Researcher: The target is a bacterial thioesterase, and the site spans a strand, a helix and nearby loops.

Its sequence is: MICEQLFDKYERSYYFVEWRCSMDINPKFTWFSPVHFDELDPMQMLHNSRFPAHIERAIIAWYGANGSSWQLDADQNPDQFHVVRELRIEYLNPVLGPGSMRIDIWVERIGTTSCVYGFLCSSADGNVPYARGERTVVKIDPASHRPAPWTDAFRSVHSELLKDLRAYA

The starting nanobody, numbered sequentially rather than by an antibody scheme, is: QVQLVESGGGLVQPGGRLRLSCAASGFTKGIGVAQWYRQSPGTERELVAAIFGGFGYTDYGDSVKGRFTISRDNAKTTVYLEMNSLKPEDTATYYCSAFRRGKAYWGRGTQVTVSS

In silico complex, binder last:
Amino acid sequence: MICEQLFDKYERSYYFVEWRCSMDINPKFTWFSPVHFDELDPMQMLHNSRFPAHIERAIIAWYGANGSSWQLDADQNPDQFHVVRELRIEYLNPVLGPGSMRIDIWVERIGTTSCVYGFLCSSADGNVPYARGERTVVKIDPASHRPAPWTDAFRSVHSELLKDLRAYA
Amino acid sequence: QVQLVESGGGLVQPGGRLRLSCAASGFTKGIGVAQWYRQSPGTERELVAAIFGGFGYTDYGDSVKGRFTISRDNAKTTVYLEMNSLKPEDTATYYCSAFRRGKAYWGRGTQVTVSS
Repeated sequence: MICEQLFDKYERSYYFVEWRCSMDINPKFTWFSPVHFDELDPMQMLHNSRFPAHIERAIIAWYGANGSSWQLDADQNPDQFHVVRELRIEYLNPVLGPGSMRIDIWVERIGTTSCVYGFLCSSADGNVPYARGERTVVKIDPASHRPAPWTDAFRSVHSELLKDLRAYA
Repeated sequence: QVQLVESGGGLVQPGGRLRLSCAASGFTKGIGVAQWYRQSPGTERELVAAIFGGFGYTDYGDSVKGRFTISRDNAKTTVYLEMNSLKPEDTATYYCSAFRRGKAYWGRGTQVTVSS
């Protein structure tokens, strides 16, 4: 990540370029997902099989958090008919004990019928990475079970979290 | 113009019940994500309950699971917290939070005090 400090050009020479630490060319949505005692193994660690559900719930939370600008509700949203084609998870550090797990979600790519979410699961303060990877979904026509194009509403909402704007074009 | 206003707090005996309400303005298309948090003086704010998604997924803090119920009325843009079997350790200021356009908004809180 490249940090760029907010530029104050009235105090600097014309060839000095100040960068912003808050300028992040990779926008993201942050969700805090509860990890419960009954999700822990005998060593008090979150079982690896639990990560997909936490990641999916974070994406669902993002839909709800941005849904007022996208689709009104799931019953009227045709883009809700999609399936997971692939989930790739790299496990980095164990989740020790119950608590709050930070999940950052962004969009890696938007295709005609597919969408790739990136994710990073970390400690609540963001200092310890637990897992990262990508989740690929494909929109399905419920009648034919064939891939179908995303609506313009879906594309508009997901463009707000698109990691690489060139990939969006 | 986004505003969240909590109500329904008060003083209650152990084992009692309360219902908190969170009235949300500026959510003309309903509430897609809402949470209740609580905080006692000198402690960090803790998640109590969450409701999210079009199907109304819910989750609860371990200490309140089975005793508290979060719900929402999308038509009235209101979120509720039903609190049953209240204990002295539930004493806290309760805050409603909801998201709009990826940004979290908070109410000013309502006090719940559980003592004999």

Modeller: Its CDR loops cover target Trp31 and the helix around Ala61, while its framework reaches target Pro34 and His36. All structures and binding effects here are predicted by a model, not measured.

Researcher: What do the binder mutations V33I and D59Q do?

Modeller: In CDR1, Val33 nestles among target Trp31, Ala61, Gly64 and Ala65; in CDR2, Asp59 hydrogen-bonds to target His36 and salt-bridges target Arg57. Predicted affinity falls sharply, and no reliable pose emerges. Crowding or the lost charge could be responsible.

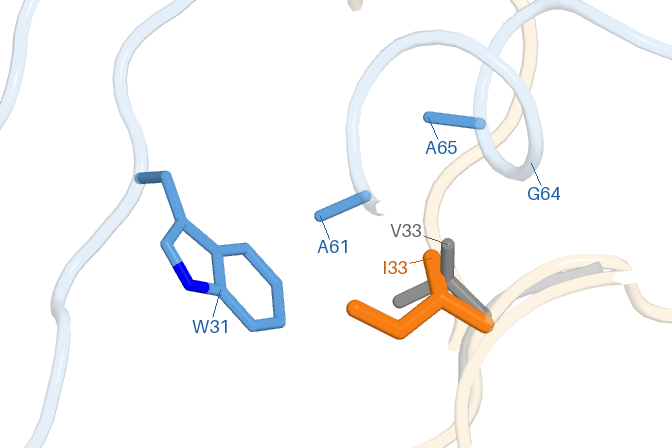
V33I overlaid on the earlier pose, old side chain gray and new orange, with target Trp31, Ala61, Gly64 and Ala65 blue. Here and below, any dashes link polar atoms that lie close in one sampled model; some don't hold up in repeat predictions, and the text doesn't count them.

Researcher: And R100E with G102I, in CDR3?

Modeller: Arg100 grazes target Ala65, and Gly102's backbone hydrogen-bonds to target Ala65 and Asn66. Predicted affinity rises sharply, making this candidate the running best. The pose shifts: Ile102 rests against target Trp62, while Glu100 has no steady partner. New hydrophobic burial may outweigh the lost hydrogen bonds, though neither mutation is isolated.

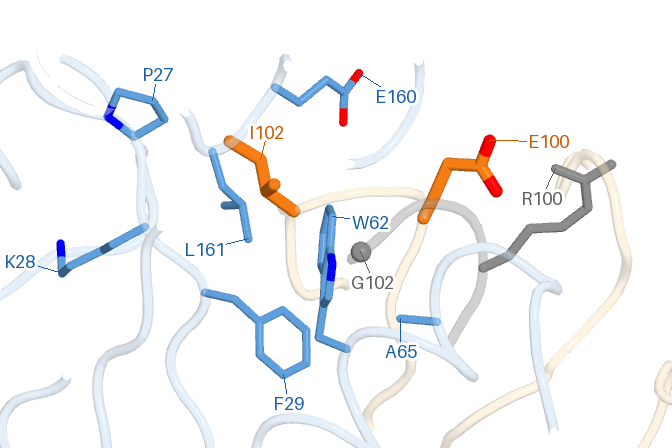
G102I and R100E, with target Trp62 and Ala65.

Researcher: What about F52I with I102T?

Modeller: Phe52, in CDR2, touches target Trp31, Arg57, Ile60 and Ala61; Ile102 touches target Trp62. The pair is predicted to be highly advantageous and carries forward. Of those contacts, only Arg57 goes. Binder Gly54 gains a backbone hydrogen bond with target Trp70, and binder Phe55 reaches target Ile60 and Tyr63, so the smaller Ile52 may let CDR2 settle closer.

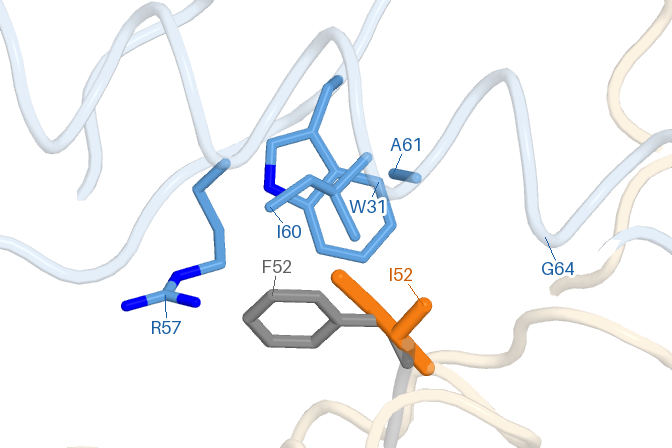
F52I, with target Trp31, Ile60 and Ala61.

Researcher: How do Q35D, G54N, F55V and F99Y fare?

Modeller: Gln35 contacts target Trp31 and Phe32, Gly54 bonds to target Trp70, Phe55 spans target residues from Ile60 to Trp70, and Phe99 covers target Phe29, Trp31 and Ala65. Predicted affinity falls. Tyr99 adds a hydrogen bond to target Thr30, but those to Phe32 and Trp70 vanish, and Val55 retains only target Ile60. The losses probably dominate.

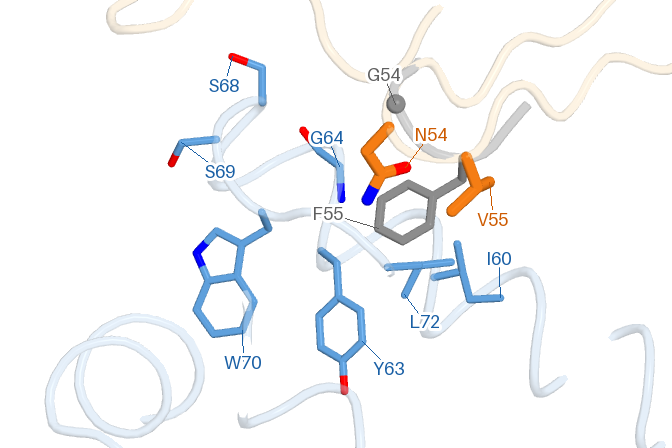
F55V and G54N, with target Ile60, Tyr63 and Trp70.

Researcher: Suppose F99Y comes with G32N, G53A and T102I?

Modeller: Gly32 and Gly53 brush target Gly64 and Ser68 respectively, Phe99 sits as before, and Thr102 meets target Trp62. Predicted affinity rises, and all four join the running best. Tyr99 bonds to target Thr30's backbone, Ile102 contacts target Lys28, Trp62 and Leu161, and binder Arg101 regains a backbone bond with target Ala65. The CDR3 gains plausibly help, since Asn32 and Ala53 remain peripheral.

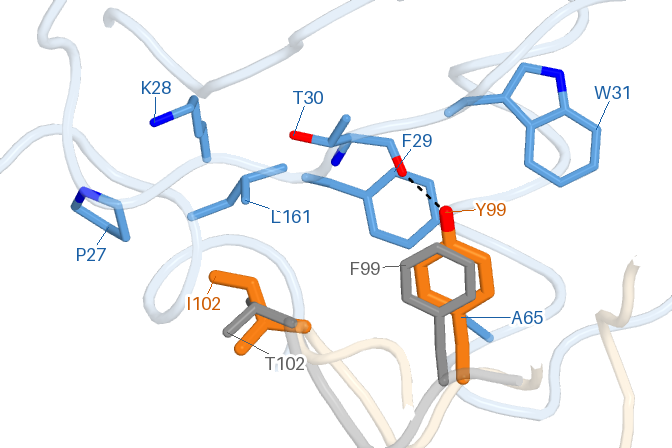
F99Y and T102I, with target Lys28, Thr30 and Leu161.

Researcher: What follows from A50N, I52G, F55I and R101V?

Modeller: Ala50 and Ile52 lean on target Trp31, Ile52 and Phe55 on the target helix, and Arg101 salt-bridges target Glu160. This is predicted to be severely damaging, leaving no dependable pose. Stripping several supports together probably undoes the interface.

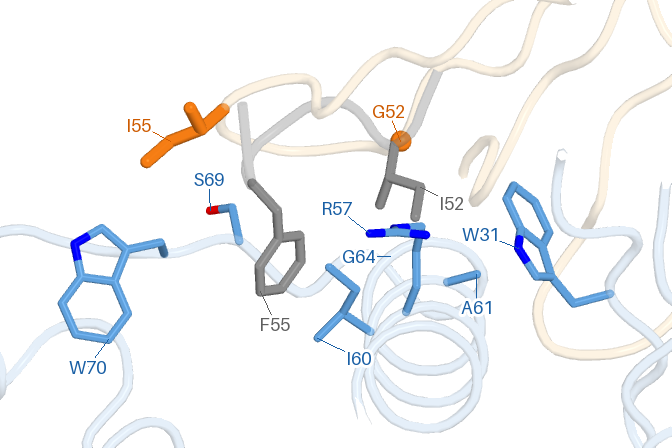
F55I and I52G overlaid on the earlier pose, with target Trp31, Ile60 and Trp70.

Researcher: And D59I with R101T?

Modeller: Asp59 now contacts target Pro34 and His36; Arg101 holds target Ala65 and Glu160. Predicted affinity falls. Ile59 touches target Pro34 and Arg57 but loses the His36 hydrogen bond, while Thr101 merely skims the surface. Either polar loss could matter.

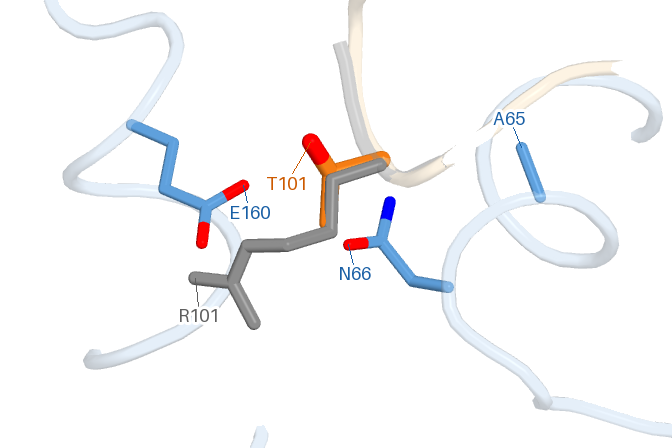
R101T, with target Ala65, Asn66 and Glu160.

Researcher: What of D59S with I102L?

Modeller: Asp59 bonds to target His36, and Ile102 lies against target Lys28, Trp62 and Leu161. The combination is predicted to be damaging. Ser59 loses that bond, Leu102 trades target Lys28 for Phe29, and binder Arg101 loses its backbone bond. Serine may be too short, and leucine's branching may displace CDR3.

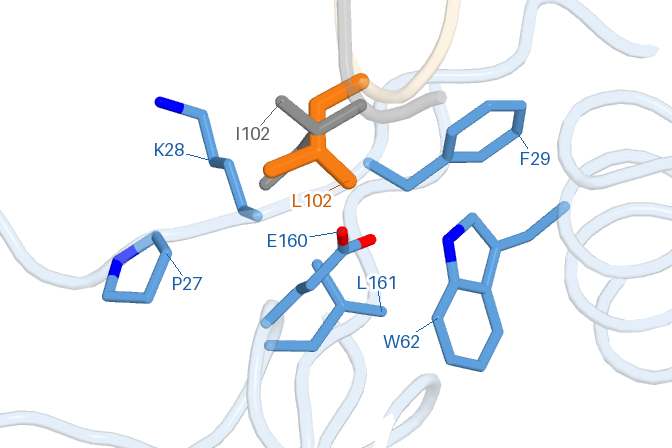
I102L, with target Lys28, Phe29, Trp62 and Leu161.

Researcher: How about N32G and F55Y?

Modeller: Asn32 grazes target Gly64 and Gly67; Phe55 covers target Ile60, Tyr63, Ser68, Ser69 and Trp70. The pair is predicted to be tolerated, with affinity about level, so the running best stands. Tyr55 keeps those contacts and hydrogen-bonds to target Ser68; Gly32 remains marginal. The ring seems more important than the hydroxyl.

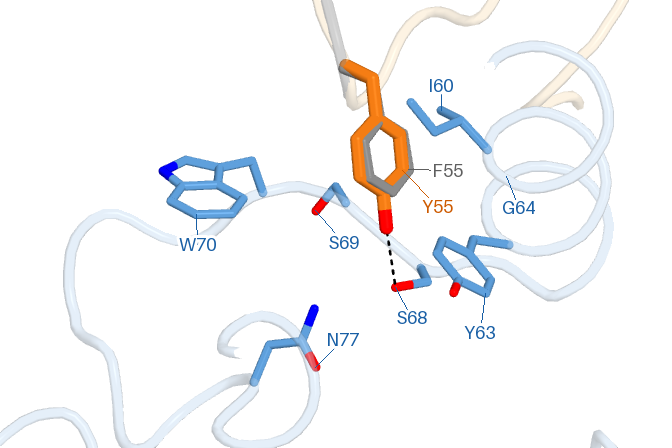
F55Y, with target Tyr63, Ser68 and Trp70.

Researcher: What happens with K29L, N32L, Y57R and Y99F?

Modeller: Lys29 and Tyr99 bond to the target backbone at Asn66 and Thr30, Asn32 is peripheral, and binder Tyr57 rests on target Arg57. Predicted affinity falls steeply. Leu32 meets target Gly64, but both bonds disappear and the new arginine sits near target Arg57, probably adding repulsion.

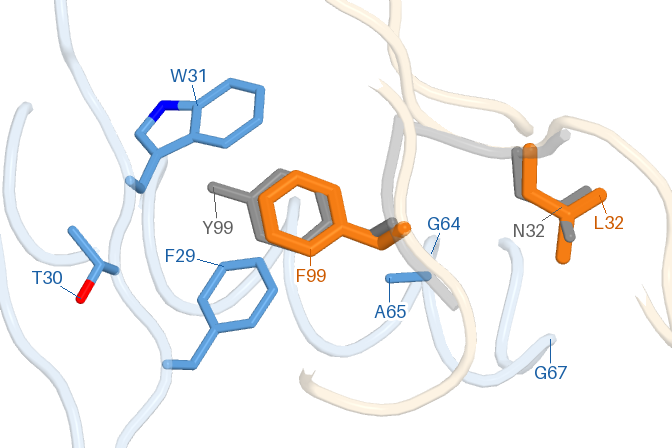
Y99F and N32L, with target Thr30, Trp31 and Gly64.

Researcher: And V33M, G54F, Y57F and Y99M?

Modeller: Val33 and Tyr99 share target Trp31 and Ala65, Gly54 bonds to target Trp70, and Tyr57 meets target Arg57. This candidate is predicted to be very damaging. Without a trustworthy pose, crowding at binder positions 33 and 54 is only a guess.

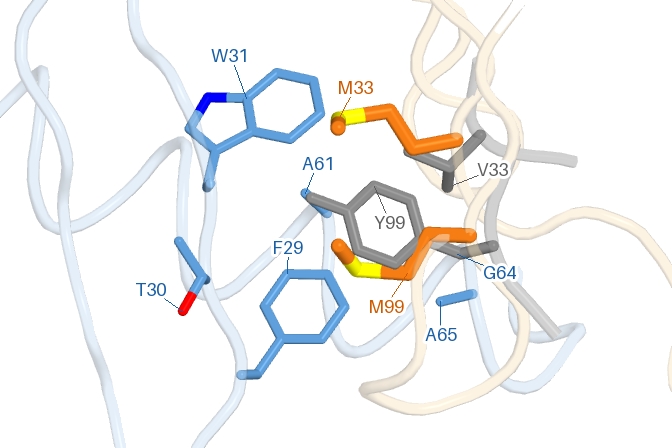
V33M and Y99M overlaid on the earlier pose, with target Phe29, Trp31 and Ala65.

Researcher: What do Y57V and R101L change?

Modeller: Tyr57 lies on target Arg57, and Arg101 pairs with target Glu160. Here predicted affinity falls. Val57 keeps its partner, and Leu101 keeps the backbone bond while touching target Asn66, so the missing salt bridge is a likely contributor.

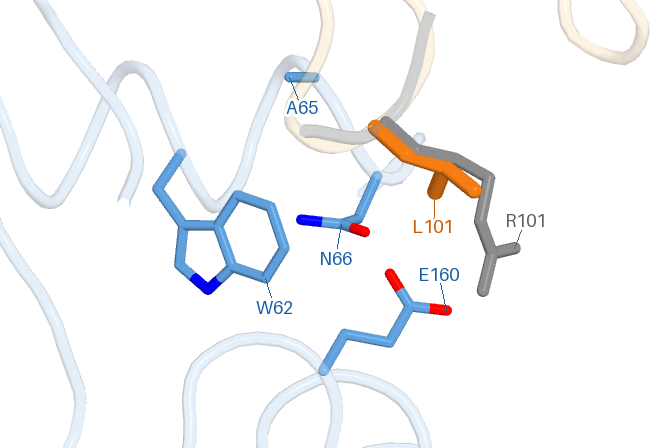
R101L, with target Ala65, Asn66 and Glu160.

Researcher: And K29R with R101I?

Modeller: Lys29 bonds to target Asn66; Arg101 engages target Ala65 and Glu160. Together the mutations are predicted to be damaging. Arg29 preserves its bond, whereas Ile101 loses both interactions, again suggesting that arginine suits position 101.

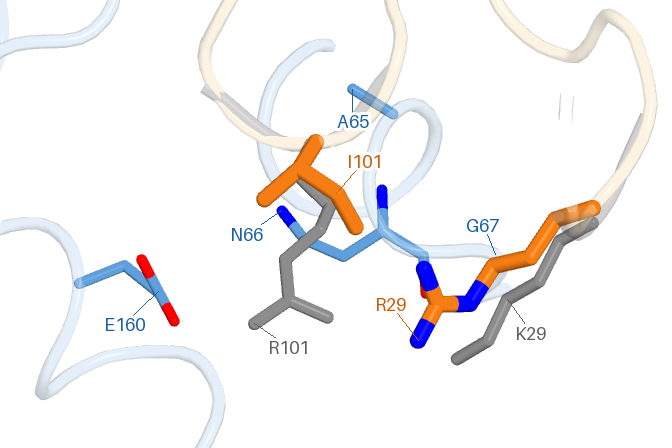
R101I and K29R, with target Ala65, Asn66 and Glu160.

Researcher: How does Y57E with D59A do?

Modeller: Tyr57 contacts target Arg57, and Asp59 target Pro34 and His36. Predicted affinity falls greatly. Glu57 forms a salt bridge with target Arg57, but Ala59 keeps only target Pro34. Apparently the new charge pair cannot replace the aromatic packing and the His36 hydrogen bond.

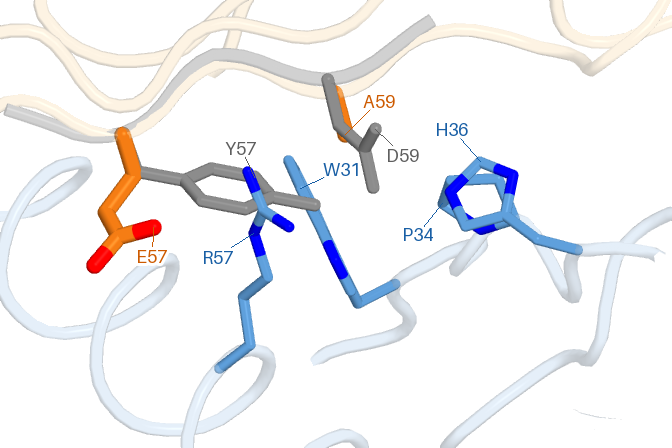
D59A and Y57E, with target Pro34, His36 and Arg57.

Researcher: What about F55L and I102L?

Modeller: Phe55 stretches from target Ile60 to Trp70; Ile102 touches target Lys28, Trp62 and Leu161. These mutations are predicted to be damaging. Leu55 reaches only target Ile60, binder Gly54 loses its backbone bond, and Leu102 contacts target Phe29 and Leu161. Shape seems to count beyond hydrophobicity.

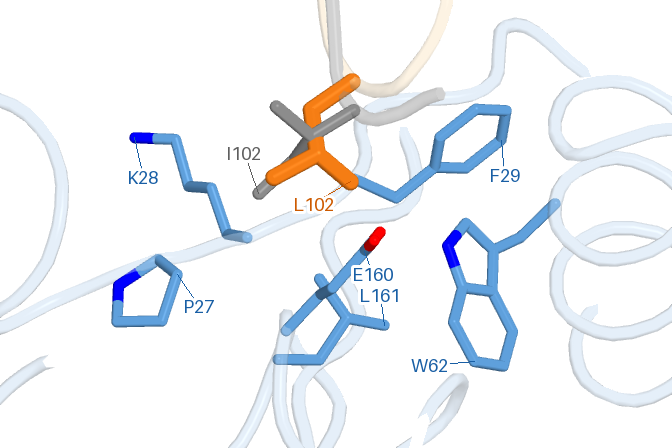
I102L, with target Phe29, Trp62 and Leu161.

Researcher: And G54E with Y99V?

Modeller: Gly54 bonds to target Trp70; Tyr99 engages target Phe29, Thr30, Trp31 and Ala65. Predicted affinity falls. Glu54 keeps the bond and adds target Ser69, but Val99 loses target Thr30 and Trp31, and binder Arg101's backbone bond goes. Removing the ring probably loosens CDR3.

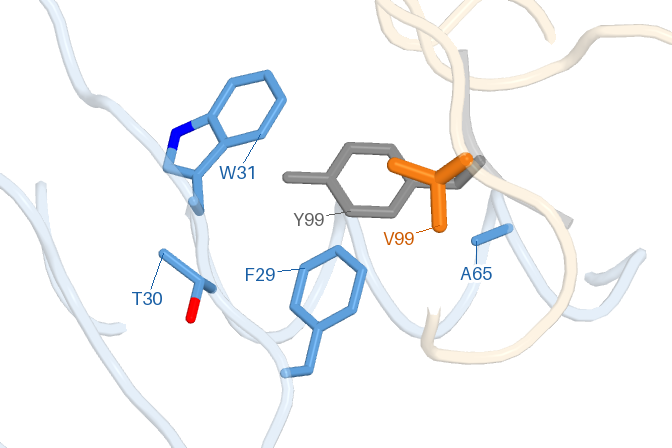
Y99V, with target Phe29, Thr30, Trp31 and Ala65.

Researcher: Which design is best overall?

Modeller: The one carrying G32N, F52I, G53A, F99Y, R100E and G102I, with predicted affinity far above the start: QVQLVESGGGLVQPGGRLRLSCAASGFTKGINVAQWYRQSPGTERELVAAIIAGFGYTDYGDSVKGRFTISRDNAKTTVYLEMNSLKPEDTATYYCSAYERIKAYWGRGTQVTVSS

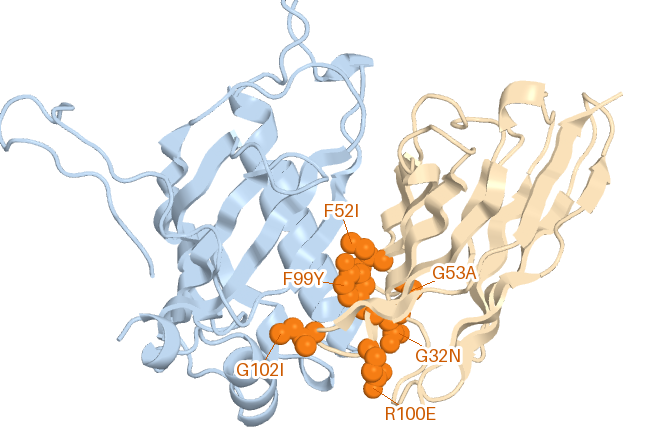
The final complex, target pale blue and binder pale orange, with side chains that differ from the start as orange spheres.

Researcher: So what does this target want from a binder?

Modeller: The predictions favor compact hydrophobic side chains at binder positions 33, 50 and 52, around target Trp31, and an aromatic ring at 55, reaching target Tyr63 and Trp70. In CDR3 they favor Tyr99, for packing plus a hydrogen bond, and Ile102 against target Trp62 and Leu161. The favored polar anchors are binder Asp59 at target His36 and binder Arg101 at target Glu160.

They disfavor removing those anchors, replacing the rings at 55 or 99 with aliphatic side chains, placing positive charge beside target Arg57, and possibly enlarging binder Val33. Every candidate combines mutations, so each single-position preference remains an inference.